# Design review: a minibinder for MutT

The target is the 8-oxo-dGTP pyrophosphatase MutT, a NUDIX family enzyme from Streptomycetaceae, or possibly one domain of it.

Target sequence: MLAPEVFAARLPRHVMSACVLVTDPADRILMLHQAHGYPGHPPWWQLPGGLADLDEKPHQTALREAYEESGIELPAAPRLRVVDYRSSVDGWPPVIDFCFDAGRVPTDTPVVLSAEHDRAAWRSHAEWQPHLQPDQRDWFASVWRARTAGVVLHLNDGREL

On one side of its site, a helix carries Arg64, Glu65, Glu68 and Glu69, joined by Asp53 and Glu116 from loops. Another loop presents His36, Tyr38 and Pro39, and a further one Val89, Asp90 and Trp92. The 84-residue binder meets this surface mainly through its second strand and second helix.

Starting binder: MPSYDVWRFKKARRGKFQIGHLETVEAPDADAAKRIAVARYPVEDDEFIAVLRGASYEIARLGDAVSEEEALRAVARLLHRMFR

Backbone model:
Amino acid sequence: MLAPEVFAARLPRHVMSACVLVTDPADRILMLHQAHGYPGHPPWWQLPGGLADLDEKPHQTALREAYEESGIELPAAPRLRVVDYRSSVDGWPPVIDFCFDAGRVPTDTPVVLSAEHDRAAWRSHAEWQPHLQPDQRDWFASVWRARTAGVVLHLNDGREL
Amino acid sequence: MPSYDVWRFKKARRGKFQIGHLETVEAPDADAAKRIAVARYPVEDDEFIAVLRGASYEIARLGDAVSEEEALRAVARLLHRMFR
Repeated sequence: MLAPEVFAARLPRHVMSACVLVTDPADRILMLHQAHGYPGHPPWWQLPGGLADLDEKPHQTALREAYEESGIELPAAPRLRVVDYRSSVDGWPPVIDFCFDAGRVPTDTPVVLSAEHDRAAWRSHAEWQPHLQPDQRDWFASVWRARTAGVVLHLNDGREL
Repeated sequence: MPSYDVWRFKKARRGKFQIGHLETVEAPDADAAKRIAVARYPVEDDEFIAVLRGASYEIARLGDAVSEEEALRAVARLLHRMFR
């Protein structure tokens, strides 16, 4: 019989991440461009976001990452829009990613980038499409549909069931 | 022979790191890759170097102003972005 703490250490593990949709009054969406790609993988655009810190709830991760990556302080209660279960790949654990909607910020809200990104841009949902990697498009379309319909969507590997 | 990506990380503001890919080295194992990296790339106190292969990594050299916890978190962020 395993002690409770030994049993708990053997339970399946998931990484939690979160990102946030930040818009202006014209419904343009903030994305950040990675400063550096990887060998064979050029930089791409992302919503502000990242991995959870110890003991963070998903919305706290989203707000902290938005501040760290863009310098924007967002309201404390963003709305959940998408939960995406991302399967394990090449030894990286499965990820549960939460996408929140922080609503609208004023036009010309300053963006102060961290060293991880080299550009920021505000574009409408339609204008973002040609800038996204193919594997981001279905996911991002679901995020925007969740926002416009006022619902929460559950995705698996970027796709609705 | 396995390939290892050698990365330099430098502390930046708001808990982030500036990252730079230095080179890809061929080495028989991670220990050999680390020795190559250490021999080629000095680190400042606010920097560290890691060698990566797939989702695996090892810290090759850790500057005195970078904690192991900070370094592990920075590498995890890089890997997360690589594997989405």

All structures and changes in binding described here come from computation, not measurement. Each round applies its swaps to the baseline, the best design up to that point.

## The glutamate cluster and the aromatic loops

Round 1 tries R77Y+L78F, which is predicted to impair binding severely. In the baseline's second helix, Arg77 forms salt bridges with the target's Glu65, Glu69 and Glu116, and Leu78 rests against its Tyr38. The variant cannot be placed reliably. Removing a positive charge from among the glutamates is a plausible cause, though the bulkier Phe78 may contribute.

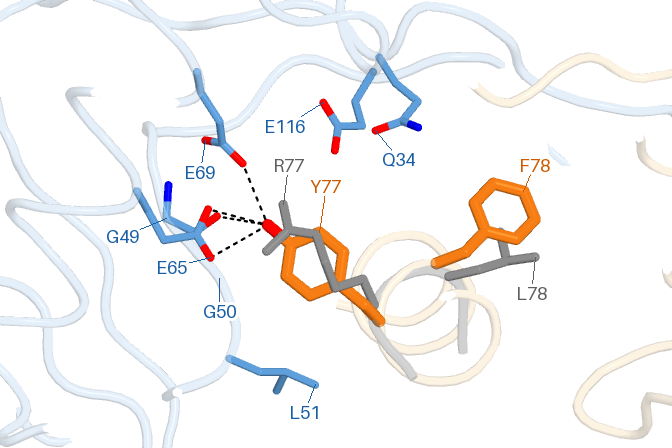
R77Y+L78F near the target's Glu65, Glu69 and Glu116, with old side chains gray, new ones orange and target residues blue. Only one of the repeated predictions is pictured each time, with dashes for its possible hydrogen bonds; the discussion ignores those that don't recur across predictions.

In round 2, I19V+F83M is predicted to be harmless, and the baseline stands. Shortening Ile19 in the second strand leaves it only grazing the target's His36. At the end of the second helix, Met83 lies against the target's Asp90 and Trp92 as phenylalanine did, so a flexible hydrophobe seems an adequate substitute.

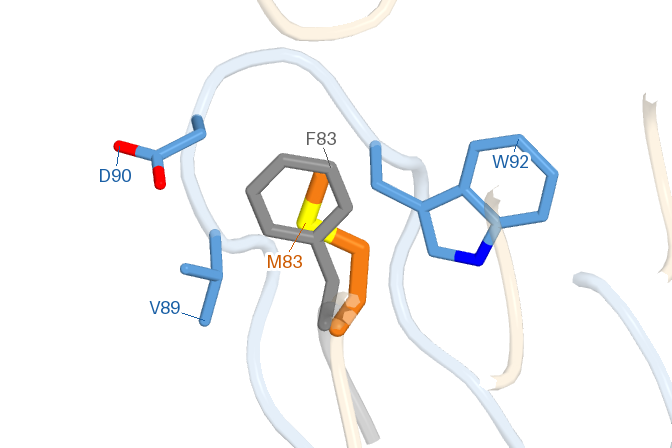
F83M beside the target's Val89, Asp90 and Trp92.

Round 3, K16W+I19T, is predicted to bind far worse. From the second strand, Lys16 pairs with the target's Glu65, Glu68 and Glu69 and lies along Ser114 and Glu116. Tryptophan brings bulk without charge, while threonine makes the contact with the target's His36 more polar. No dependable pose emerges to separate these effects.

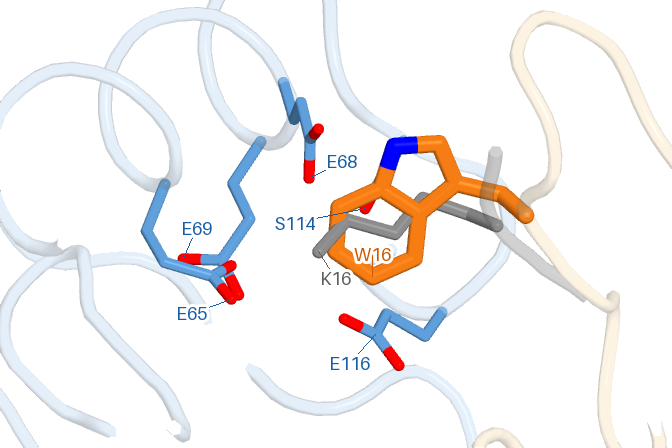
K16W with the target's Glu65, Glu68, Glu69 and Glu116.

L79M+M82G, in round 4, leaves predicted binding about the same and is not kept. Met79 only brushes the target's Trp92, and Gly82 gives up the methionine's contact with its Tyr38. The binder shifts: Phe83 leaves the target's Asp90 for Asp135 and Gln136 and gains a backbone hydrogen bond to Arg86. The binder's Arg81 also loses its salt bridges to Glu69 and Glu116, so gains may be offsetting losses.

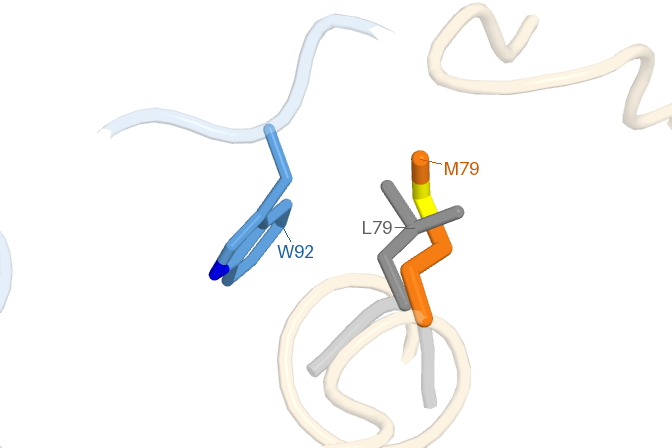
L79M next to the target's Trp92.

With K16Y+L78F in round 5, the modelled interface deteriorates. Tyrosine cannot reproduce Lys16's ionic pairing with the target's glutamates, and phenylalanine again enlarges the side chain facing its Tyr38. The pose is uncertain, and either swap could be responsible.

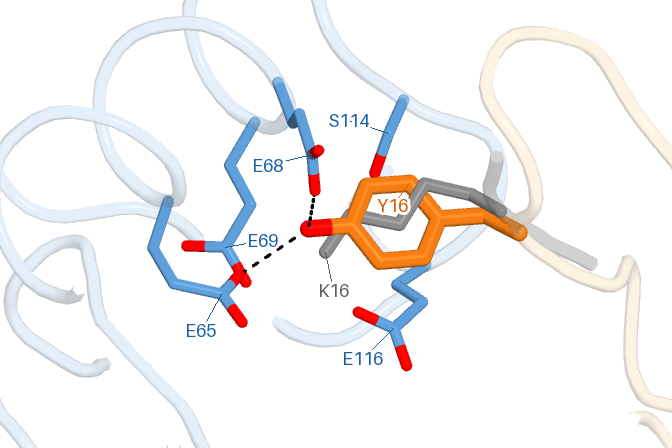
K16Y with the target's Glu65, Glu68, Glu69 and Ser114.

Round 6 tests G20H+L79M and predicts no real change, so the baseline stays. His20, in the second strand, remains as marginal to the target's His36 as glycine was, while Met79 this time settles against its Trp92. The binder's Lys16 loses its bridge to Glu69 but keeps its others, suggesting that this particular pairing is dispensable.

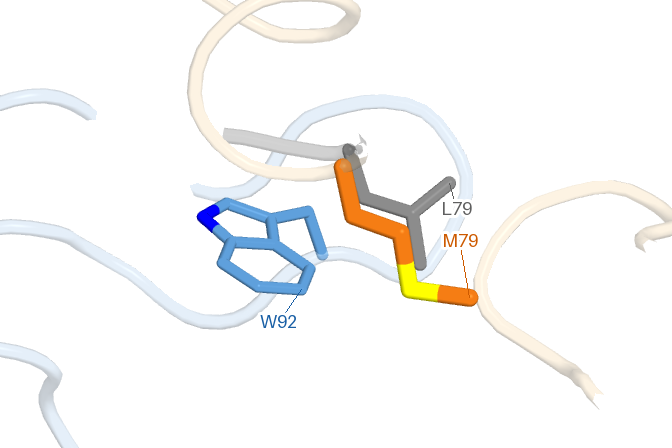
L79M and the target's Trp92.

H21T+L79V, round 7, is inferior by the score. The baseline sets the strand residue His21 against the target's Pro39, and Leu79 against its Trp92. Both replacements are smaller and may fall short of those rings, although the model gives no trustworthy placement to check this.

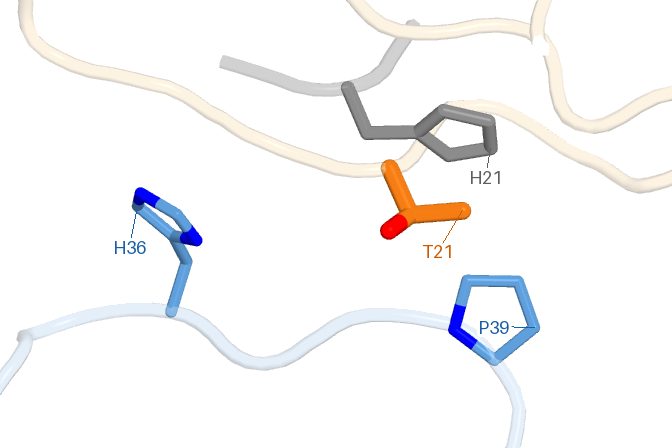
H21T near the target's His36 and Pro39.

In round 8, K16M+A76V is predicted to be very harmful. Methionine has roughly lysine's reach but no charge to offer the target's glutamates. Valine enlarges a helix residue that only skimmed the target's Leu51 and Trp92. The pose is unresolved, but the result hints that a slender side chain at position 16 is not enough.

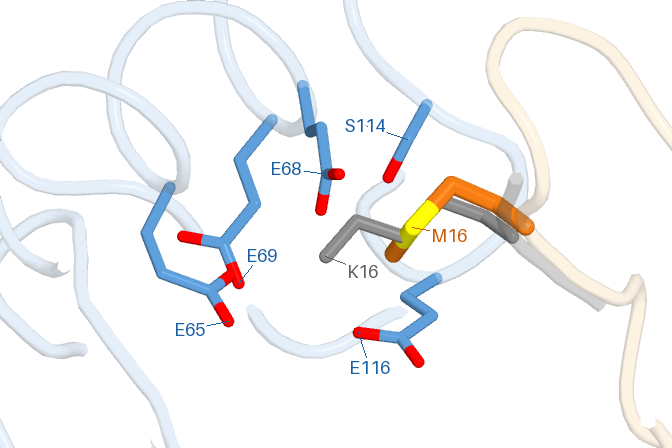
K16M among the target's Glu65, Glu68, Glu69 and Glu116.

Round 9 brings K16F+Q18F, and predicted binding falls sharply. Aromatic rings replace both the lysine and the nearby Gln18, which lay against the target's Ala115, and no convincing pose results. Every neutral replacement of Lys16 has now accompanied a loss. Its charge probably matters, though it is never changed alone.

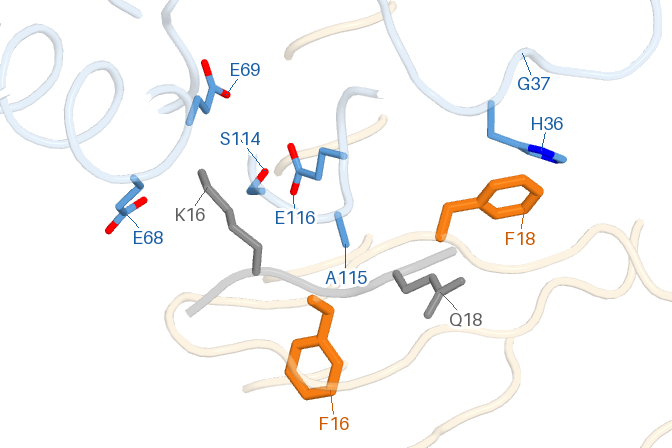
K16F+Q18F laid onto the baseline's pose, with the target's Glu68, Glu69, Ala115 and Glu116.

R73A+F83V, in round 10, is also predicted to bind much worse. Alanine removes the salt bridge from the helix residue Arg73 to the target's Asp53, along with a possible repulsion from its Arg64. Valine offers Asp90 and Trp92 less surface than phenylalanine or methionine. Without a settled pose, the blame cannot be divided.

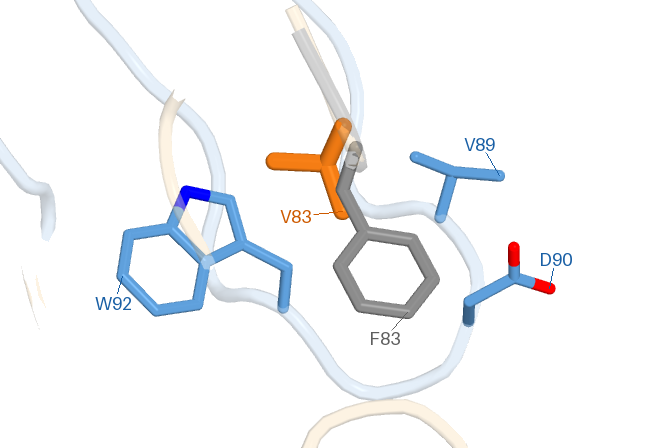
F83V facing the target's Val89, Asp90 and Trp92.

For round 11, R13F+R77W, the modelled interface deteriorates badly and the binder's position becomes uncertain. Arg13, in the first strand, has little contact with the target's Val112 and Leu113, whereas Arg77 is engaged with its glutamates. As in round 1, an aromatic at position 77 looks the likelier culprit.

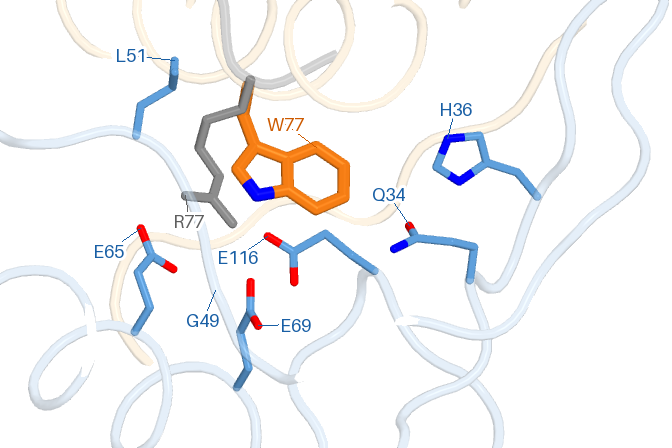
R77W with the target's Leu51, Glu65, Glu69 and Glu116.

## The Tyr38 and Trp92 loops

Round 12, W7N+R81T, is predicted to impair binding. Trp7, in the first strand, covers the target's His36, Tyr38 and Pro39. The helix residue Arg81 touches Tyr38, hydrogen-bonds to Gln46 and pairs with Glu69 and Glu116. Both give way to small polar residues, and the variant has no reliable pose.

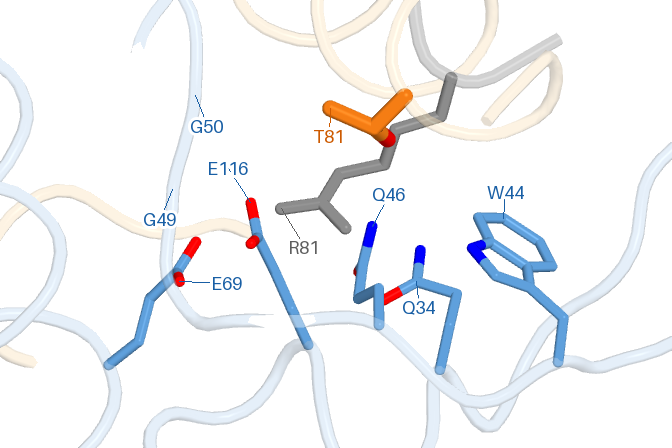
R81T near the target's Gln46, Glu69 and Glu116.

In round 13, L79I+R81N is predicted to improve binding and becomes the baseline. Ile79 keeps the hydrophobic contact with the target's Trp92. Asn81 stays against its Tyr38 but gives up arginine's hydrogen bond and salt bridges. These contacts do not explain the gain. They do show that Arg81 is replaceable in the model, which casts suspicion on W7N in round 12, though threonine may simply fit less well than asparagine.

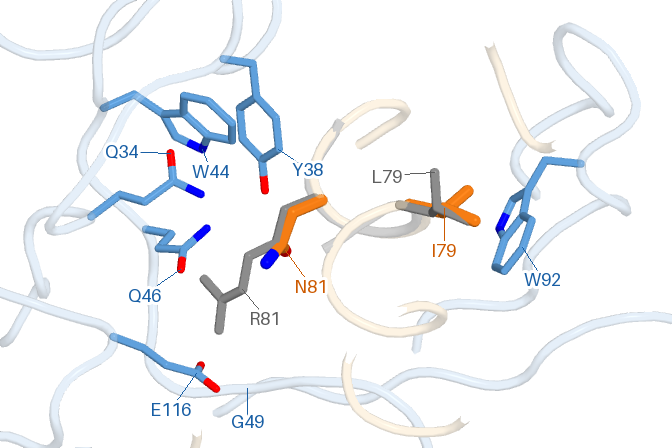
L79I+R81N with the target's Tyr38, Gln46, Trp92 and Glu116.

Round 14 adds A55L+H80T, and the result is inferior by the score. Leu55, in a binder loop, extends alanine's contact with the target's Trp92 to Val89 and Asp90. Thr80 keeps histidine's contact with the target's Leu51 and also reaches Trp92. The binder's Phe83 and Arg84 gain hydrogen bonds involving backbone atoms, but Phe83 parts from Asp90. Crowding at this loop is possible; the added contacts evidently do not ensure a better prediction.

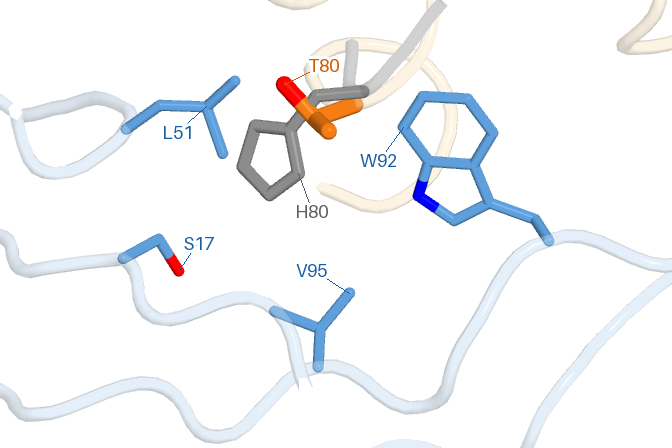
H80T with the target's Ser17, Leu51, Trp92 and Val95.

## The acidic helix and the Asp90 loop

G15R+F83Y, in round 15, is predicted to bind far better and is carried forward. The loop residue Gly15 had no lasting contact, but arginine there forms salt bridges with the target's Asp53 and Glu68, despite approaching its Arg64. Tyr83 preserves the ring's contacts with the target's Val89, Asp90 and Trp92 and adds a hydrogen bond to Asp90. The binder's Arg14 also comes to rest on Val112, while Lys16 lets go of Glu69. Both swaps give acidic groups a new partner, and either or both may account for the gain.

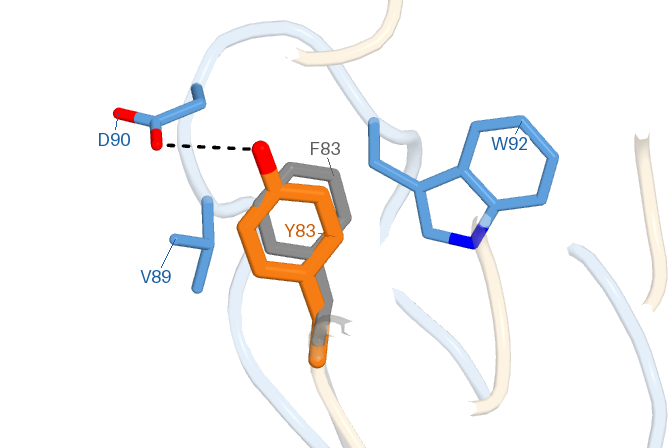
F83Y against the target's Val89, Asp90 and Trp92.

Round 16, L72R+R77K, is predicted to be harmless but no advance, and is not adopted. Helix position 72 stays out of steady contact with either side chain. Lys77 retains the bridges to the target's Glu65, Glu69 and Glu116, touches Gly50 and hydrogen-bonds to the backbone of Gly49. The binder's Lys16 regains Glu69. Set against the aromatic swaps, this suggests that positive charge is what position 77 needs.

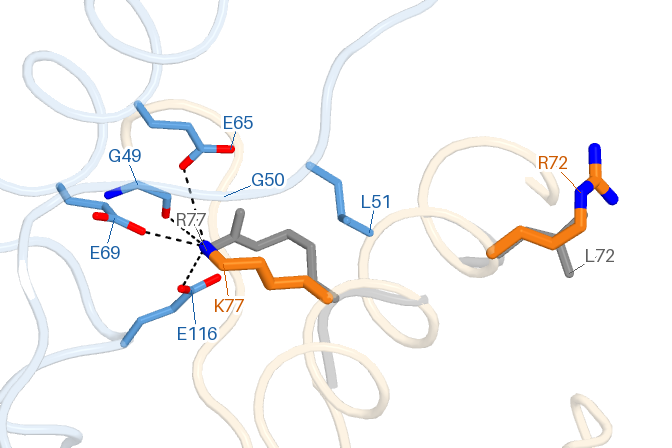
L72R+R77K, with the target's Gly49, Glu65, Glu69 and Glu116.

With Q18A+R77K in round 17, predicted binding is again level and the baseline holds. Lys77 repeats its contacts, and Lys16 recovers the target's Glu69 while moving away from its Arg64. The binder's Leu78 loses a backbone hydrogen bond to Tyr38. Gln18 is only marginally in touch with the target's Ala115 in this baseline, which may be why alanine serves as well.

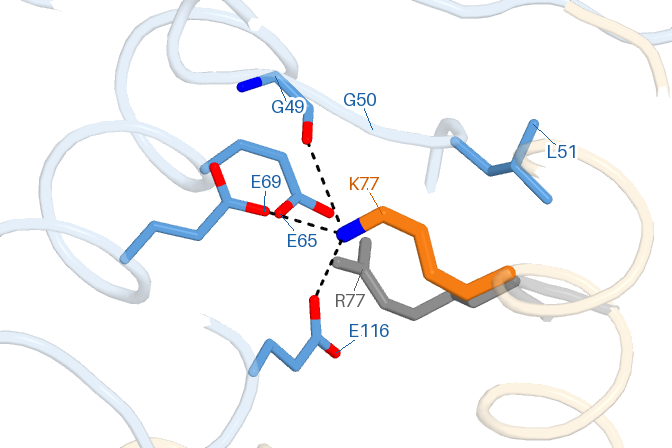
R77K beside the target's Gly49, Gly50, Glu65, Glu69 and Glu116.

## The whole interface

The best design is that of round 15, carrying G15R+L79I+R81N+F83Y. It has a confidently modelled interface and is predicted to bind far better than the start.

Final binder: MPSYDVWRFKKARRRKFQIGHLETVEAPDADAAKRIAVARYPVEDDEFIAVLRGASYEIARLGDAVSEEEALRAVARLIHNMYR

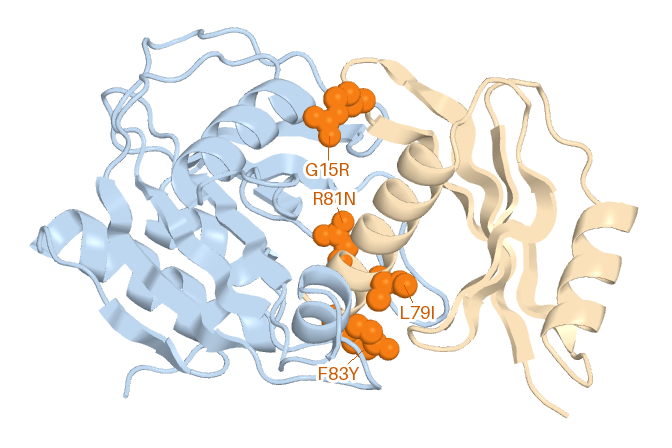
The final complex, with the target pale blue, the binder pale orange and the side chains changed from the start as orange spheres.

Because the swaps come in pairs, preferences at single positions are inferences. The predictions favor positive side chains facing the target's acidic residues: lysine at binder position 16 and arginine or lysine at 77 for the glutamates, arginine at 15 for Asp53 and Glu68, and arginine at 73 for Asp53. Position 81 can do without a charge, and asparagine suits it.

At the target's aromatic loops, they favor keeping the binder's Trp7, His21 and Leu78 against the stretch from His36 to Pro39. Position 79 takes isoleucine, leucine or methionine against Trp92. Position 83 suits a large side chain, with the best design using tyrosine, which both covers Trp92 and hydrogen-bonds to Asp90.

The changes to avoid are neutral or aromatic residues at 16 and 77 and, more tentatively, valine at 79 or 83, phenylalanine at 78, and A55L+H80T beside the target's Trp92.